# A minibinder against plasmid maintenance system killer, swap by swap

The starting design is an 85-residue minibinder that lays its second and third helices, and the loop between them, against a mostly helical face of the bacterial protein plasmid maintenance system killer. All structures and binding effects here are computed, not measured.

Target sequence: MEVHFRSKSLRRCYEDSADGARAWGPVVGRKYILRVNVLYAVKQFSELYSIRALRLHELKGERKGQYAITVHDRWRLLLTRVTDDTVRVEEVTQHYGD

Starting design: GRLERIARAGVERMRRVLARILEEARSPEEFQSRYEDAFPLLTKALAQDLGSTQRGVELLDEAYAAMNALYEAFYREYLRRVGLL

The predicted pose of the binder on its target:
Amino acid sequence: MEVHFRSKSLRRCYEDSADGARAWGPVVGRKYILRVNVLYAVKQFSELYSIRALRLHELKGERKGQYAITVHDRWRLLLTRVTDDTVRVEEVTQHYGD
Amino acid sequence: GRLERIARAGVERMRRVLARILEEARSPEEFQSRYEDAFPLLTKALAQDLGSTQRGVELLDEAYAAMNALYEAFYREYLRRVGLL
């Protein structure tokens, strides 16, 4: 699937594990890379629902229309479904009411 | 099974990279930097080979844990060889 990044910082954290380690610590930074790799590996957004380890779900309230998947522990990767075969990485956060 | 063999091969590929870094790195900083550069590349390739199934994602996470354990062991050995441990 095609993957876009909300910010240059998010792209750099994918391209160099040192940047993610500085942003979120080495464990979360490396797990972020693994989750983005899964996004590249699926053909379309709907396939993510079949991967139970991700716990994909749509967010409510102010973030309605965005989705969350599990990165590590309480850390979540927030996504926008741009098209059926294009996703945007929005944010990595420890908690967002999921 | 096939996916488990793919995951083991991915981990072994990283082990070989770490073995080369152990022999070539001229500083602890270079050792760390070379691993950090290799990690996204090798894990991207492994994710593509494992595919987008529940089992493929589980094996990718397990491979990460194994790679991290290898990194720690190789880095400790590097420090020992250069007299920093």

The binder's Phe39, Thr43, Leu60 and Tyr64 gather around target Leu34. Nearby, the target carries three positive side chains, Arg30, Lys31 and Arg35, the last paired with binder Asp61. Binder Val57 rests on target Val38 and Ile51, while binder Gln54 hydrogen-bonds to the backbone of target Arg52 and Ala53.

## The surface around target Leu34

Binder Leu60, on helix 3, lies against target Leu34. Is Leu60Arg a gain, a loss or neutral for binding?

Result: A large predicted loss. The binder has no reliable placement on the target. Arginine probably fits poorly because it brings charge to a hydrophobic contact flanked by positive residues.

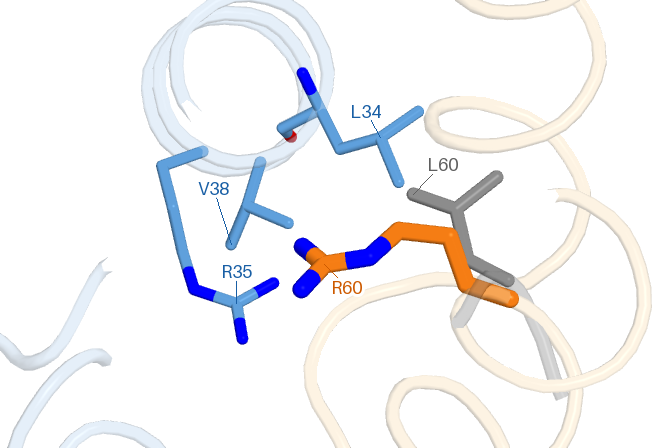
Leu60Arg laid onto the earlier pose, with the old side chain gray, the new one orange, and target Leu34, Arg35 and Val38 blue. Dashes in these pictures mark polar contacts in a single prediction; some don't hold up in repeat predictions, and the text doesn't count them.

Binder Asp37 sits near the like-charged target Asp16, and binder Tyr64 covers target Arg30, Lys31 and Leu34. Is Asp37Asn with Tyr64Lys predicted to strengthen or weaken binding?

Result: Predicted to weaken it greatly, leaving no dependable pose. A lysine beside two positive target residues is a plausible cause, though the swaps are not separated here.

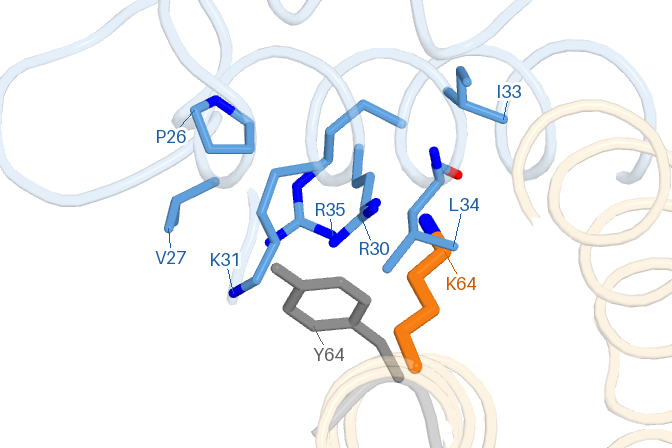
Tyr64Lys laid onto the earlier pose, near target Arg30, Lys31 and Leu34.

Binder Phe39, on helix 2, nestles against target Arg30, Ile33 and Leu34. Would Phe39Lys be worth keeping?

Result: No, predicted binding declines sharply, and the binder's position becomes uncertain. Lysine likely covers the hydrophobic patch less well than the ring does, and target Arg30 may repel it.

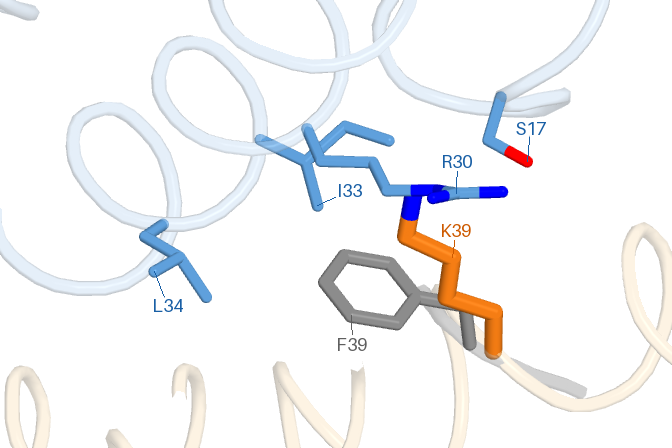
Phe39Lys on the earlier pose, with target Ser17, Arg30, Ile33 and Leu34.

Tyr64Arg changes only the binder tyrosine spanning target Arg30, Lys31 and Leu34. In which direction does binding move, if any?

Result: Steeply downward in the prediction, with no trustworthy pose. Together with the lysine design, this suggests that positive charge is unwelcome at binder position 64.

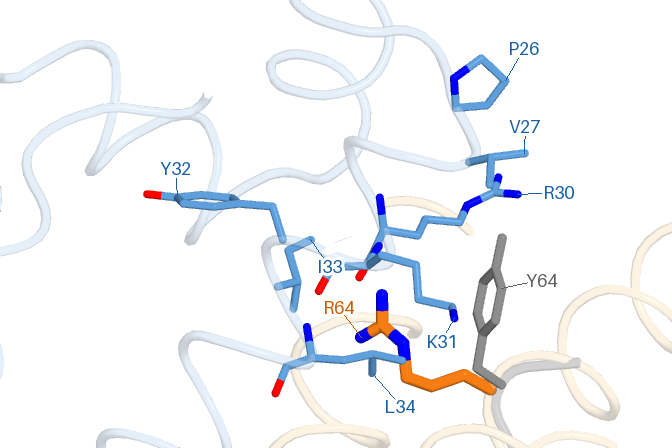
Tyr64Arg on the earlier pose, beside target Val27, Arg30, Lys31 and Leu34.

## The salt bridge to target Arg35

Binder Asp61, on helix 3, forms a salt bridge with target Arg35. Is Asp61Thr likely to hurt the interaction?

Result: Yes, it is predicted to hurt badly. No convincing complex emerges. Threonine can hydrogen-bond, but its neutral hydroxyl is probably a poor substitute for a carboxylate facing arginine.

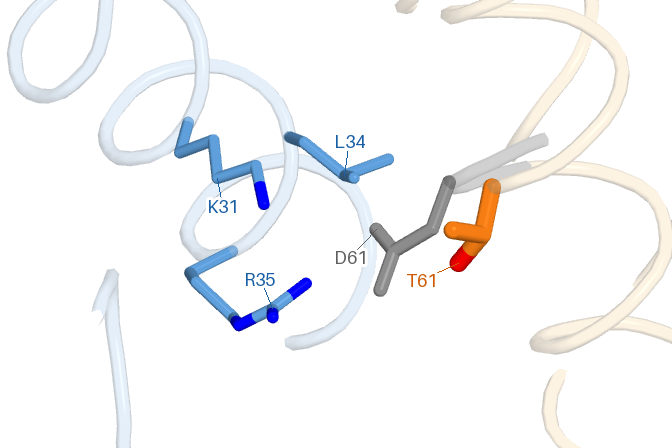
Asp61Thr with target Lys31, Leu34 and Arg35.

Asp61Val puts a small hydrophobic side chain in place of that same partner of target Arg35. Gain, loss or neutral?

Result: A large computed loss, again without a settled pose. Valine offers the arginine neither a charge nor a side-chain hydrogen bond, which may explain the drop.

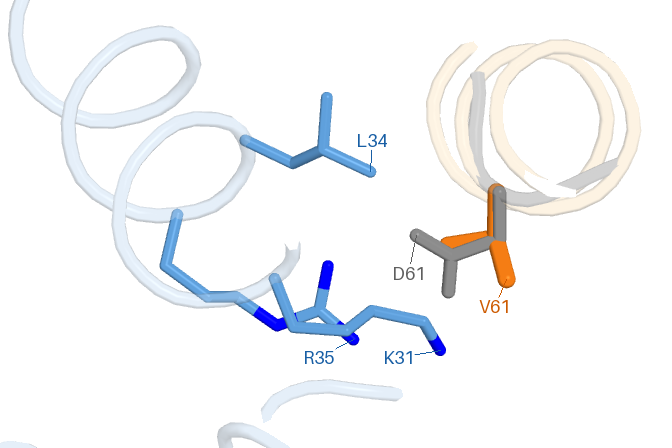
Asp61Val on the earlier pose, with target Lys31, Leu34 and Arg35.

Binder Pro40, on helix 2, touches target Ile33. Does Pro40Met, combined with Asp61Ser at the salt bridge, strengthen or weaken binding?

Result: It is predicted to weaken it severely, and the new contacts cannot be read reliably. Losing the aspartate could be enough to account for this, so methionine's own effect remains unknown.

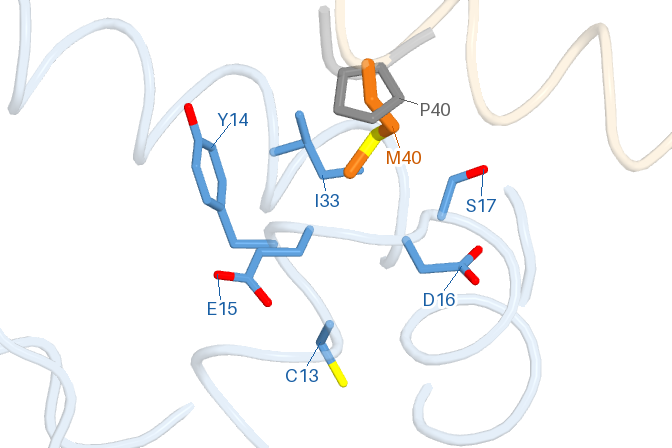
Pro40Met on the earlier pose, near target Tyr14, Glu15 and Ile33.

## Along helix 2

The starting design is still the best design so far, and its Ala47 touches target Asn37. Would Ala47Met be worth keeping?

Result: Yes, predicted binding improves greatly, and this becomes the best design so far. Methionine reaches target Val38 as well as Asn37, probably covering hydrophobic surface that alanine is too short to reach.

Other contacts shift too. Binder Tyr35, Ser52 and Gln54 now meet target Arg30, Ala41 and Ile51, respectively, and binder Asp37 is no longer close to target Asp16. Binder Pro40 leaves target Ile33, and binder Thr43 loses its hydrogen bond to target Asn37.

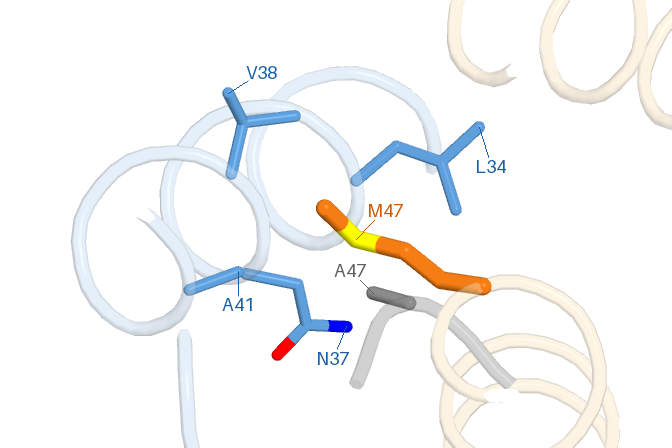
Ala47Met with target Leu34, Asn37, Val38 and Ala41.

In the Met47 design, binder Lys44 only grazes target Asn37. Which way, if any, does Lys44Arg move binding?

Result: Downward, as predicted binding deteriorates. Arginine lies against target Asn37 and Tyr40, and the binder adds contacts with target Ile33 and Val42. However, binder Asp37 returns near target Asp16, and binder Gln54 loses target Ile51. These mixed changes do not clearly explain the decline.

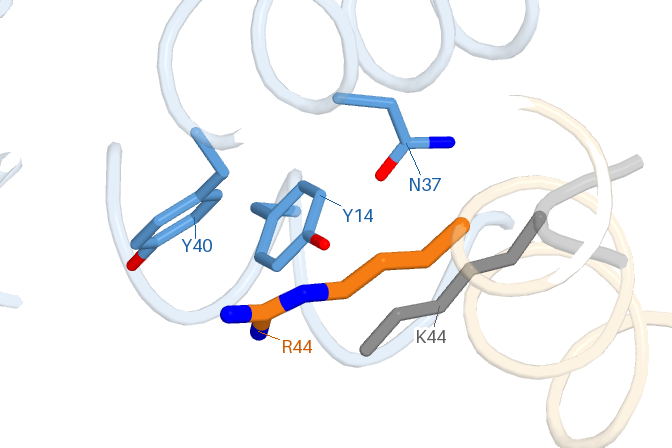
Lys44Arg with target Tyr14, Asn37 and Tyr40.

Binder Tyr35 leans on target Arg30 in the best design so far. Is Tyr35Lys likely to hurt the interaction?

Result: Yes, the predicted harm is large. The lysine sits close to target Arg30, so repulsion likely replaces a useful contact. The binder also loses packing against target Lys31 and Ile51, and a hydrogen bond to the backbone of target Val27.

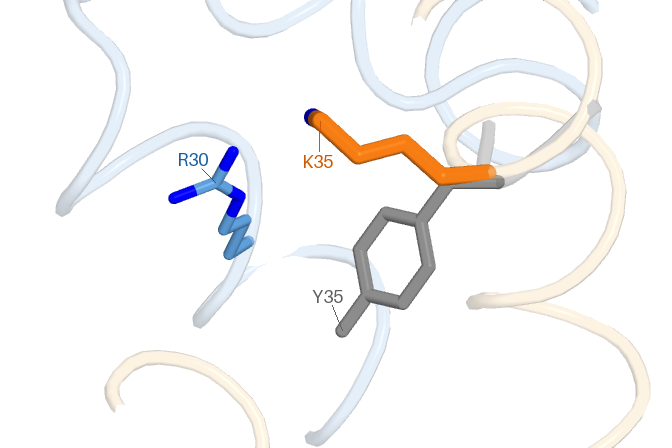
Tyr35Lys beside target Arg30, with the old binder laid onto the new pose.

## Polar contacts and the connecting loop

Binder Gln54 touches target Ile51 and Arg52 and hydrogen-bonds to the backbone of target Arg52 and Ala53. Binder Asp61 touches target Lys31 and pairs with target Arg35. Is Gln54Asp with Asp61Gln a gain, a loss or neutral?

Result: A large predicted loss, with no credible placement. The binder's net charge is unchanged, which suggests that it matters where the acid sits, although either swap could be responsible.

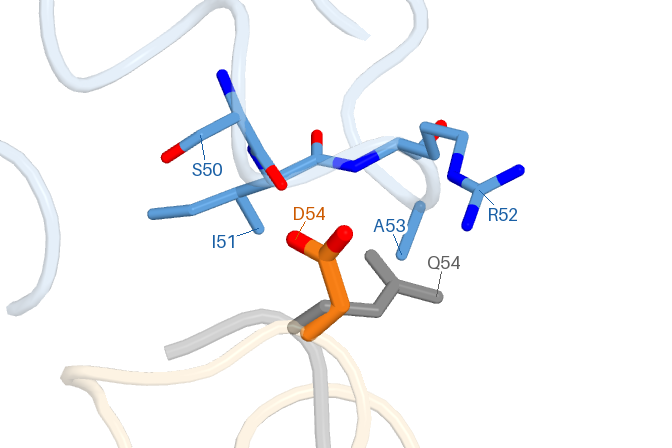
Gln54Asp on the earlier pose, near target Ile51, Arg52 and Ala53.

Binder Phe39 now contacts target Arg30 and Leu34, while binder Asp61 still meets target Lys31 and Arg35. Does Phe39His with Asp61Leu strengthen or weaken binding?

Result: It is predicted to weaken it greatly, and the pose is unresolved. A more polar ring beside target Leu34 and a missing salt bridge could both contribute.

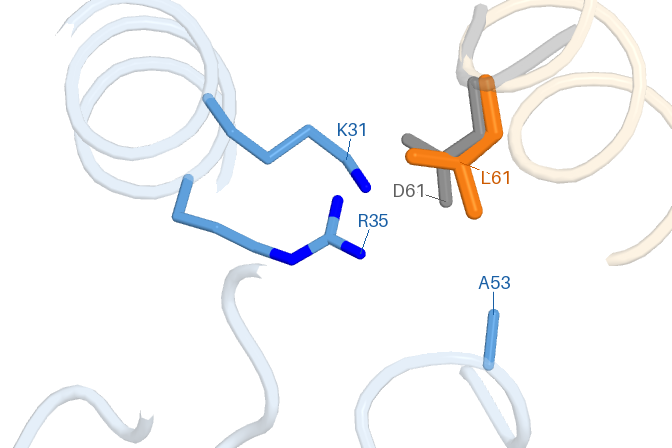
Asp61Leu on the earlier pose, with target Lys31, Arg35 and Ala53.

Binder Glu36 hydrogen-bonds to target Ser17 and forms a salt bridge with target Arg30. In the loop, binder Ser52 touches target Ala41. Would Glu36Ala with Ser52Pro be worth keeping?

Result: Yes, predicted binding improves, and both swaps join Met47 in the best design so far. Binder Ala36 gives up the salt bridge but makes a backbone-to-backbone hydrogen bond with target Ser17 and touches target Ala18. Binder Pro52 meets target Ala41 and Val42. Alanine may allow a closer approach and proline may stiffen the loop, but neither can be credited alone.

Among other shifts, binder Phe39 regains target Ile33, binder Tyr35 leaves target Arg30, and binder Asp37 again approaches target Asp16.

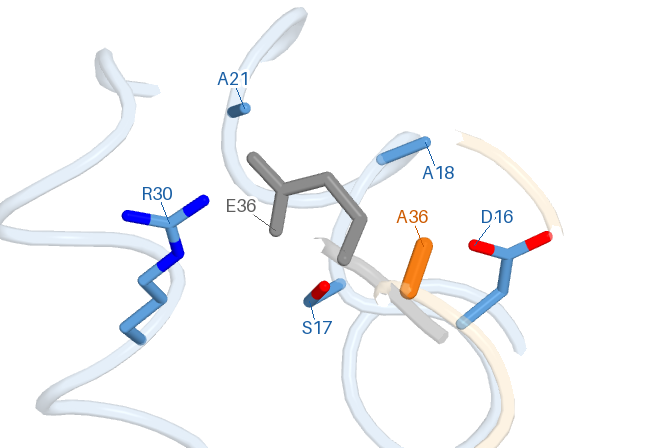
Glu36Ala with target Asp16, Ser17, Ala18 and Arg30.

## Along helix 3

Binder Tyr64 still lies across target Arg30, Lys31 and Leu34. In which direction, if any, does Tyr64Gly move binding?

Result: Upward. Predicted binding improves, making this the best design so far. Glycine only brushes target Arg30 and Leu34, but binder Phe39 gains target Ser17 and binder Pro40 gains target Tyr14. Binder Asn68 trades its hydrogen bond to target Arg30 for packing, and a backbone hydrogen bond between binder Thr43 and target Asn37 disappears.

Removing the ring may let the helices settle differently. That would mean lysine and arginine fare poorly here because of the charge and length they bring, since the tyrosine itself is dispensable.

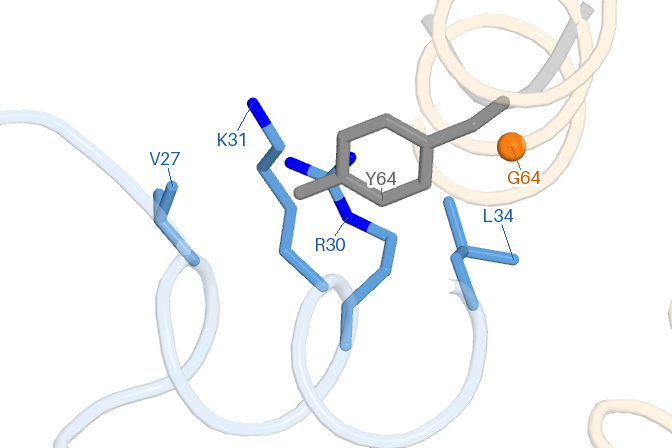
Tyr64Gly with target Val27, Arg30, Lys31 and Leu34.

Binder Gln54 holds the backbone of target Arg52 and Ala53, and binder Asp61 now forms salt bridges with target Lys31 and Arg35. Is Gln54Lys with Asp61Asn likely to hurt the interaction?

Result: Yes, predicted binding is weaker. Binder Lys54 finds no lasting partner, and binder Asn61 makes just a hydrogen bond to target Arg35. Either loss may outweigh the binder's renewed contact with target Ala18 and hydrogen bond to target Arg30.

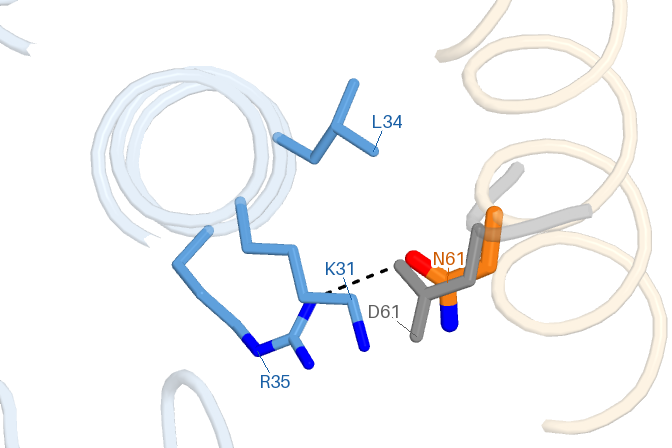
Asp61Asn with target Lys31, Leu34 and Arg35.

Binder Ala65 is only just within reach of target Arg30. Is Ala65Asn a gain, a loss or neutral?

Result: Neutral in the prediction, so alanine stays. Asparagine also only skims target Arg30, probably too peripheral a contact to matter. Binder Asn68 gains a hydrogen bond to that arginine, while binder Gln54 loses its packing against target Ala53.

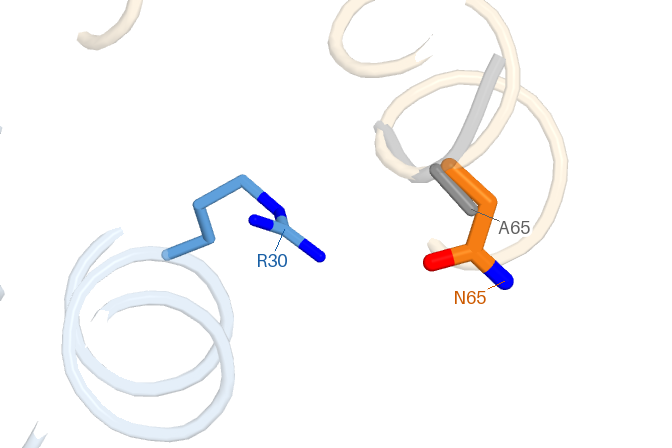
Ala65Asn beside target Arg30.

Binder Leu60 rests on target Leu34, and binder Asn68 on target Arg30. Does Leu60Val with Asn68Gln strengthen or weaken binding?

Result: Neither. Predicted binding stays about the same, and the swaps are not carried forward. Both new side chains make only glancing contact with those partners. Position 60 seems to tolerate a smaller hydrophobic residue much better than a positive one, at least in this combination.

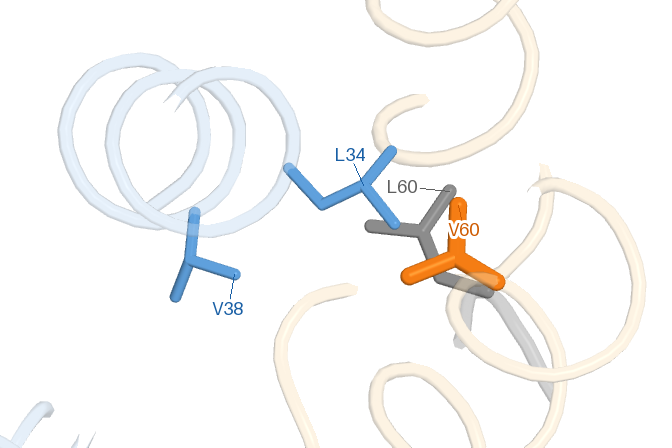
Leu60Val with target Leu34 and Val38.

## The whole interface

The best design overall carries Glu36Ala, Ala47Met, Ser52Pro and Tyr64Gly. It is predicted to bind far better than the starting design, and its interface is modelled with confidence.

Final design: GRLERIARAGVERMRRVLARILEEARSPEEFQSRYADAFPLLTKALMQDLGPTQRGVELLDEAGAAMNALYEAFYREYLRRVGLL

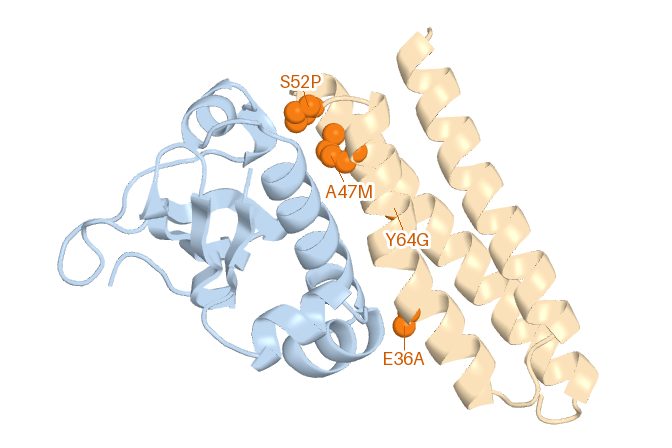
The final complex, with the target pale blue, the binder pale orange and the side chains that differ from the start as orange spheres.

The predictions favor uncharged, largely hydrophobic cover for the target helix bearing Ile33, Leu34 and Val38. Binder Phe39, Val57 and Leu60 supply it, alongside Thr43, which also hydrogen-bonds to target Asn37. A long hydrophobic side chain at binder position 47, methionine, gives the clearest gain from a single swap.

They also favor aspartate at binder position 61, facing target Lys31 and Arg35. Every design that replaces it scores as a weaker predicted binder. Glutamine at binder position 54 suits the backbone of target Arg52 and Ala53, though its contribution is never isolated. Glycine is preferred at binder position 64, as is alanine at 36 paired with proline at 52.

Above all, the predictions argue against positive side chains at binder positions 35, 39, 60 and 64, near the target's own positive cluster. They also caution against choosing a side chain just because it touches more: arginine at binder position 44 adds contact yet lowers predicted binding, while glycine at 64 gives up contact and raises it.